Reshaping a minibinder against a Streptomyces ANTAR domain-containing protein

A binder at this site must cover hydrophobic helix surfaces while accommodating charged arginines and the exposed backbone of a glycine-containing loop. Burying nonpolar groups is generally favorable, but polar groups that lose their water need new partners. The target is an ANTAR domain-containing protein from Streptomyces, and the binder is a helical miniprotein of 88 residues.

Target sequence: MGADPAERTANPDVTGELRGAPPHAHRLEAETQAQMRAEITQLRQALSSRTVIGQAQGMLMALAACSADEAWDVLVEVSQRTNIKLREVAAALVAAAGGNELPASVRVPLRQSVRRVRNAG

Starting binder: PIDMAALFGEVASLLVNGEEEEARRIFERAFRENKKNLGELFKIFFPDDVGPDEDLSAERAFEIILKHPDVSRNIYRRAKKLASEASQ

Here is the predicted structure of the unmutated complex.
Amino acid sequence: MGADPAERTANPDVTGELRGAPPHAHRLEAETQAQMRAEITQLRQALSSRTVIGQAQGMLMALAACSADEAWDVLVEVSQRTNIKLREVAAALVAAAGGNELPASVRVPLRQSVRRVRNAG
Amino acid sequence: PIDMAALFGEVASLLVNGEEEEARRIFERAFRENKKNLGELFKIFFPDDVGPDEDLSAERAFEIILKHPDVSRNIYRRAKKLASEASQ
Repeated sequence: MGADPAERTANPDVTGELRGAPPHAHRLEAETQAQMRAEITQLRQALSSRTVIGQAQGMLMALAACSADEAWDVLVEVSQRTNIKLREVAAALVAAAGGNELPASVRVPLRQSVRRVRNAG
Repeated sequence: PIDMAALFGEVASLLVNGEEEEARRIFERAFRENKKNLGELFKIFFPDDVGPDEDLSAERAFEIILKHPDVSRNIYRRAKKLASEASQ
């Protein structure tokens, strides 16, 4: 089952920073906090995934410091460039975290895709 | 084969808790013992720091980790979340 993105707003992270700042500073701080809460929620969902694709997304989000959408784009791009199925690319990444050698065919495409998402951020 | 997730989790936890010297010792030892696989992972996840044909040393690899504290923070959060789920 694909992720249910509507659930990413169901339990917002409460940091205790609500109001009281000047309007301009409050708006900028609130926007930054909302972005951080959304990213944390997406990371939690990806890390909790029981599917290999979700697990690979969580790995990419942690190691490449990217968003869940960027992690998806990395997996799709590598799959398209290698003609390896998306699930198989994801499985190779998850296996590499367990100490197995990453297949040579995905190393260059993966490096290039990670570089692109890091530079876009 | 080495459990790279356990290694990076331990190193990240030590760094988040301010134990840099212990993190370095553990990481550099593990890196030297697994240089091929860890070198390839570094080429993938730190592409602006590691050349595609670079013979990355353990010492430089640890300096790269220190240069990217956002990565250690993200790994630490992942490890805590997984540990919390396992106690459910």

All structures and effects on binding here are computed from models of the complex, and none is measured. Each candidate makes one or more replacements in the running best binder and is compared with it.

The first candidate is P47→S. This loop proline rests against target R111, V114 and R115, and its backbone hydrogen-bonds to both arginines. The replacement is predicted to diminish binding, and no reliable bound arrangement emerges. Serine probably lacks the ring surface and rigidity that seat the loop, and the starting design stays.

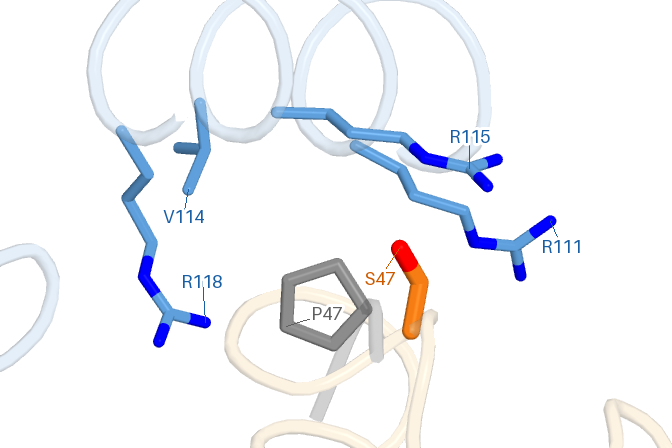
P47→S beside target R111, V114, R115 and R118, with the old side chain gray, the new one orange and target residues blue. The close-ups each come from a single predicted structure, whose polar contacts are dashed; the text counts only contacts that most of the models share.

Next comes F8→L/N37→V/I44→V. Binder F8 has no steady partner, N37 grazes target G99 and E101, and I44 lies against target L102, R107 and L110. The modelled interface improves, making this the running best. V37 now nestles against target G99, N100 and E101, L8 brushes target L63, and V44 keeps only target L110. A closer fit to the target loop may explain the gain, but no replacement can be credited alone.

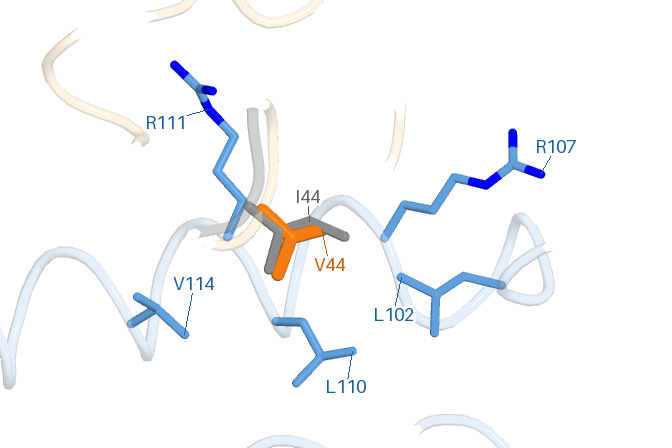
I44→V among target L102, R107, L110, R111 and V114.

In I2→V/F46→L/N74→E, the original isoleucine shares a backbone hydrogen bond with target G99, the phenylalanine meets target R118, and the asparagine touches target A62. The combination is expected to hurt greatly and is dropped. Without a dependable model of the complex, lost aromatic cover for the arginine and a charge beside a nonpolar surface are only possible causes.

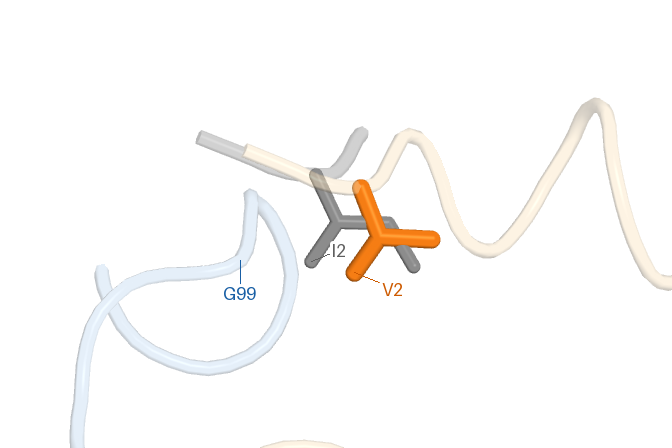
I2→V next to target G99.

L41→V/V50→Y/P52→D alters a leucine touching target A96 and L102, a valine whose backbone bonds to target R111, and a proline leaning on that arginine. It is predicted to destabilize the complex severely and is discarded. The binder cannot be placed with confidence. The shorter side chain at 41 might leave a gap, or the loop replacements might distort the backbone.

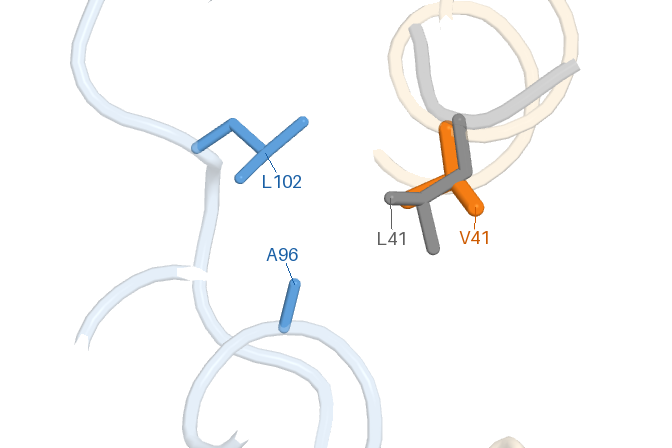
L41→V overlaid on the earlier pose, with target A96 and L102.

K43→A shortens a helical lysine whose backbone hydrogen-bonds to target R111. This is predicted to boost binding and is carried forward. The bond survives, as it needs no side chain. Alanine favors helices and removes a positive charge near the target's arginines, and either effect could outweigh a new approach between like charges, binder E40 and target E101.

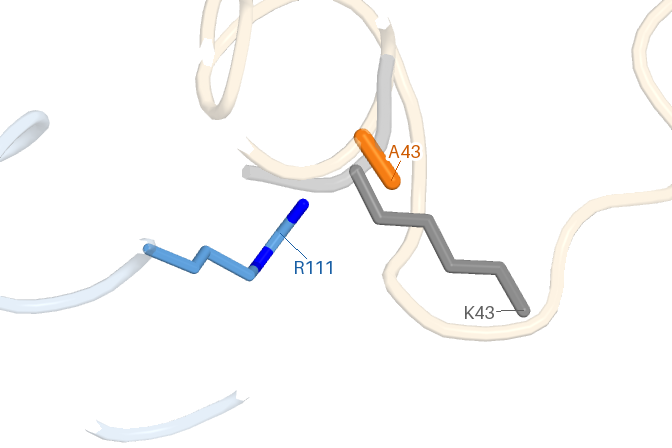
K43→A beside target R111.

I65→L/S72→T/R77→N changes residues in the binder's fourth and fifth helices, none in steady contact with the target. The set is expected to help and joins the running best. The new residues make no lasting contact either, so the contacts do not explain the gain.

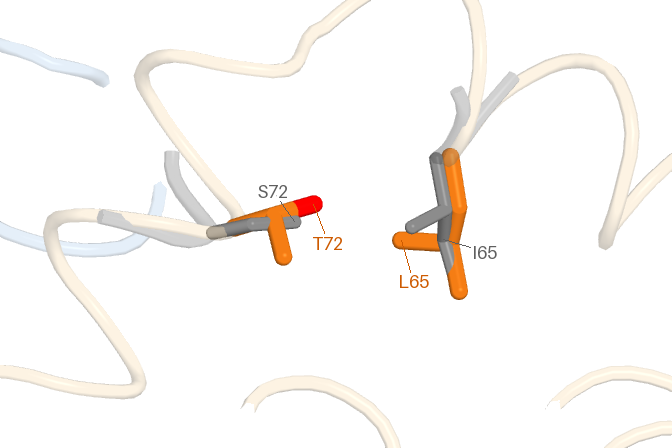
I65→L and S72→T, with no target residue near enough to draw.

E40→W replaces the glutamate near target E101, which also lies along target R107 and forms a salt bridge with it. The modelled interface deteriorates sharply, so the candidate is rejected. Tryptophan still touches the arginine, without the bridge. Binder H68 gains a hydrogen bond to target R118, while binder P47 loses target V114, suggesting that the bulky ring disturbs how the binder sits.

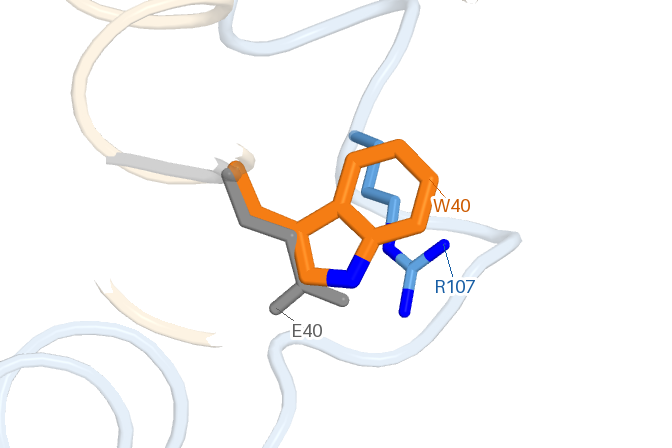
E40→W at target R107, with the old binder overlaid on the new pose.

Consider A43→G/F45→H/R78→H. Binder A43 bonds through its backbone to target R111, and binder R78 touches target G58. F45 sits among target M59, L60, L63, A64, L93 and V114, its backbone bonded to target R118. These replacements are predicted to impair binding greatly and are not kept. No trustworthy pose results. Polar histidine plausibly suits that hydrophobic pocket poorly, though glycine could also loosen the helix.

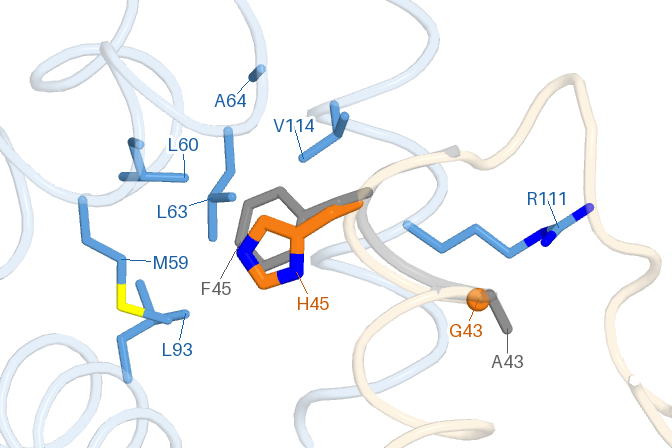
F45→H and A43→G overlaid on the earlier pose, with target M59, L60, L63, A64, L93, R111 and V114.

P1→Q/M4→L/F45→W changes the same phenylalanine, along with a proline touching target G99 and a methionine that contacts target A97 and G99 and bonds to the former's backbone. A large loss of binding is predicted, and the running best stands. The binder's placement becomes uncertain. Tryptophan may be too big for the pocket, although its effect is not isolated.

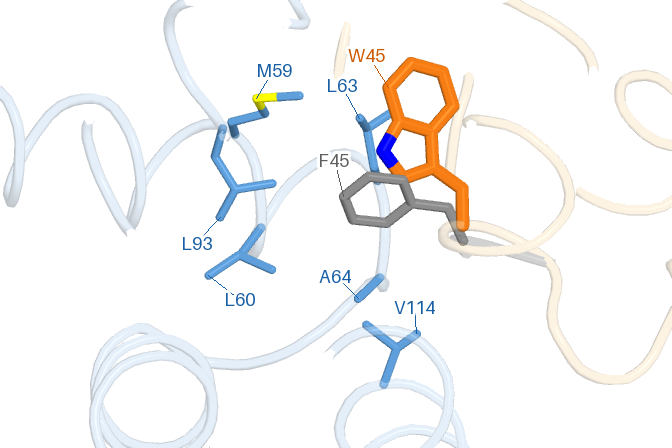
F45→W overlaid on the earlier pose, amid target M59, L60, L63, A64, L93 and V114.

In I2→F/M4→L/R78→L, the isoleucine and methionine make backbone bonds to target G99 and A97 respectively, and the arginine meets target G58. Predicted binding is about unchanged, so the set is not adopted. The binder shifts: F2 lies along target A97, G98 and G99 without its backbone bond, L4 keeps its own, and L78 skims target G58 and A62. Binder D3 gains a salt bridge to target R44, while binder P47 loses target V114. Gains and losses may cancel.

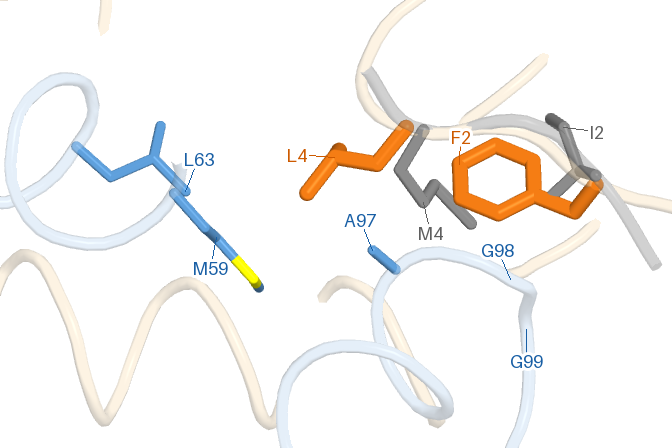
M4→L and I2→F near target M59, L63, A97, G98 and G99, with the old binder overlaid on the new pose.

E28→L replaces a glutamate in the second helix that has no steady target partner. The modelled interface is essentially unaffected, and the glutamate stays. Leucine finds no partner either, consistent with a position outside the interface.

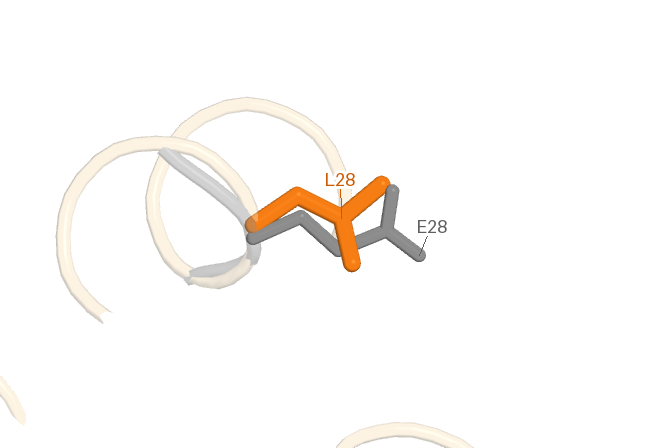
E28→L with the old binder overlaid on the new pose and no target residue close enough to draw.

E40→T/P47→F/N74→M replaces the glutamate paired with target R107, the proline against target R111, V114 and R115, and the asparagine on target A62. The candidate is expected to hurt badly and is set aside. It yields no convincing complex. Losing the proline is a reasonable suspect given the serine result, but the other replacements may contribute.

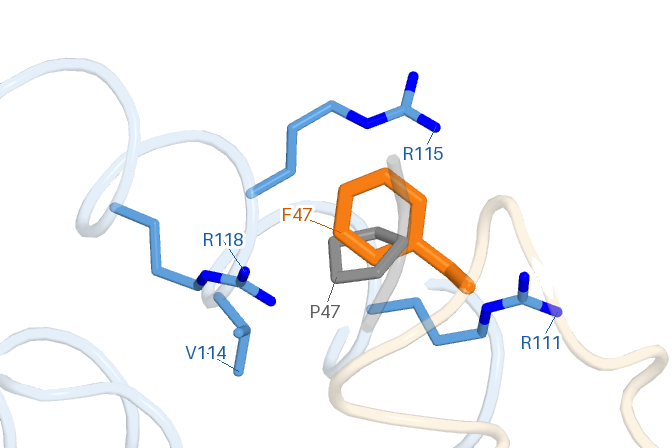
P47→F facing target R111, V114, R115 and R118.

D3→E lengthens an acidic side chain near the binder's N-terminus that lightly touches target A97 and G98. It is predicted to impair binding, so aspartate remains. Glutamate grazes only target A97, a small difference that does not clearly explain the loss.

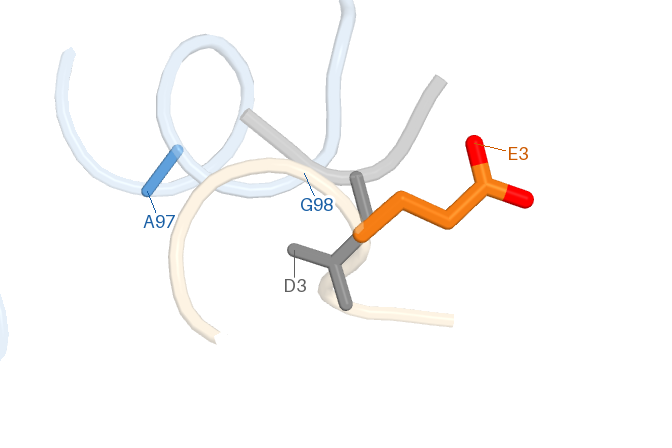
D3→E beside target A97 and G98.

P52→E swaps the loop proline leaning on target R111. The replacement is expected neither to help nor to hurt, and is not retained. Glutamate rests on the same arginine without forming a salt bridge, so this contact apparently does not require a proline ring.

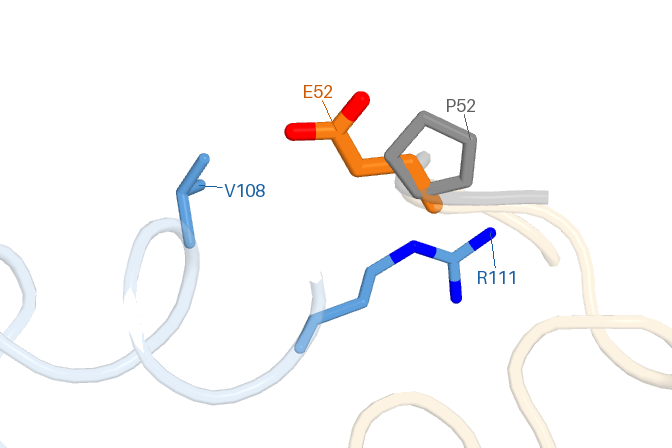
P52→E near target V108 and R111.

E40→G removes the side chain that pairs with target R107 and lies near target E101. This is predicted to stabilize the complex and becomes the running best. Glycine just brushes target L102, but binder V44 now reaches target L102 and R107, and binder N74 hydrogen-bonds to the backbone of target A62. Tryptophan also removed the charge, so the likelier benefit is room for the helix to settle closer.

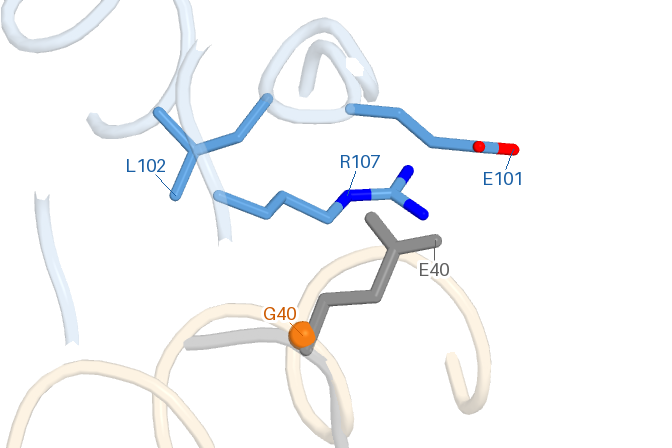
E40→G with target E101, L102 and R107.

R78→V replaces a fifth-helix arginine that now hydrogen-bonds to the backbone of target Q55 and G58 and lies against target G58 and M59. The modelled interface deteriorates, and arginine is kept. Valine touches target L47 instead. Its short, nonpolar side chain cannot donate hydrogen bonds, which probably accounts for the loss.

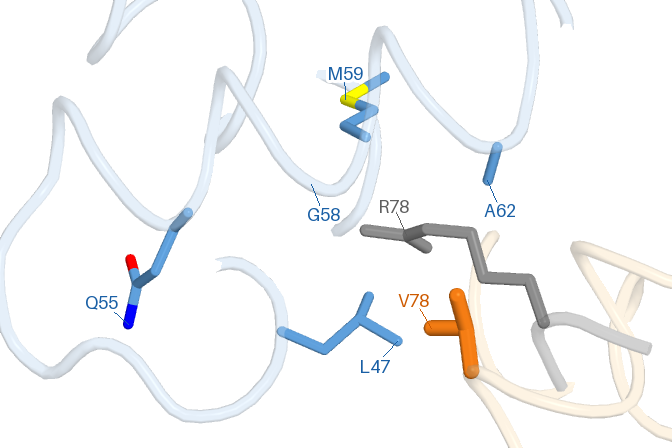
R78→V among target L47, Q55, G58, M59 and A62.

In D3→E/A43→V/L82→W, the aspartate skims target A97 and G98, the alanine's backbone bonds to target R111, and the leucine has no steady partner. Together they are predicted to diminish binding and are left out. V43 keeps the bond, E3 loses steady contact, and W82 grazes target L47. Binder R78 loses its hydrogen bonds, which may add to the cost seen with D3→E alone.

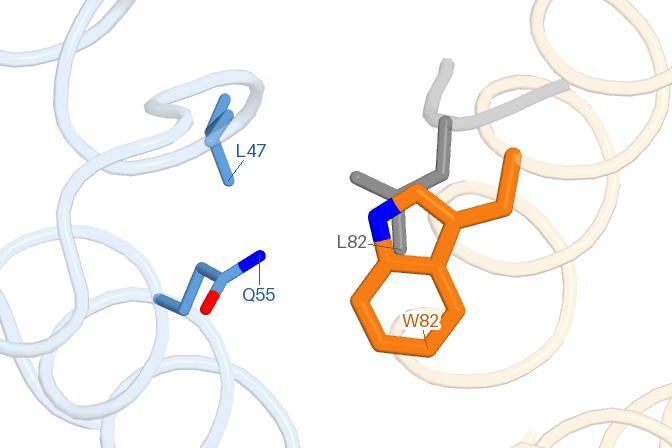
L82→W near target L47 and Q55.

The best design overall carries F8→L/N37→V/E40→G/K43→A/I44→V/I65→L/S72→T/R77→N. Its interface is modelled with confidence, and it is predicted to bind far better than the start.

Final binder: PIDMAALLGEVASLLVNGEEEEARRIFERAFRENKKVLGGLFAVFFPDDVGPDEDLSAERAFEILLKHPDVTRNIYNRAKKLASEASQ

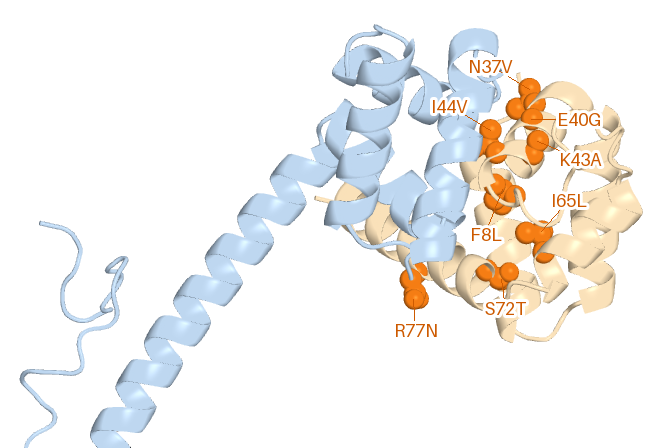
The final complex, with the target pale blue, the binder pale orange and side chains that differ from the start as orange spheres.

The predictions favor a hydrophobic center, with binder F45 among target L60, L63, A64, L93 and V114, flanked by aliphatic binder L41, V44, V71 and I75. Along the third helix they favor small residues, glycine at 40 and alanine at 43, with valines at 37 and 44 supported only as part of a group.

Around that center, the favored polar contacts mostly involve backbone. Binder A43, P47 and V50 offer theirs to target R111, with proline preferred at 47, while acidic binder D48 pairs with target R115. Binder I2, M4 and A5 bond to the backbone of target G99 or A97, and binder N74 and R78 supply side-chain hydrogen bonds to the target helix spanning Q55 to A62.

The predictions argue against tryptophan at binder position 40, serine at 47, glutamate at 3 and valine at 78. Histidine and tryptophan at 45 also look unfavorable, though each appears only alongside other replacements.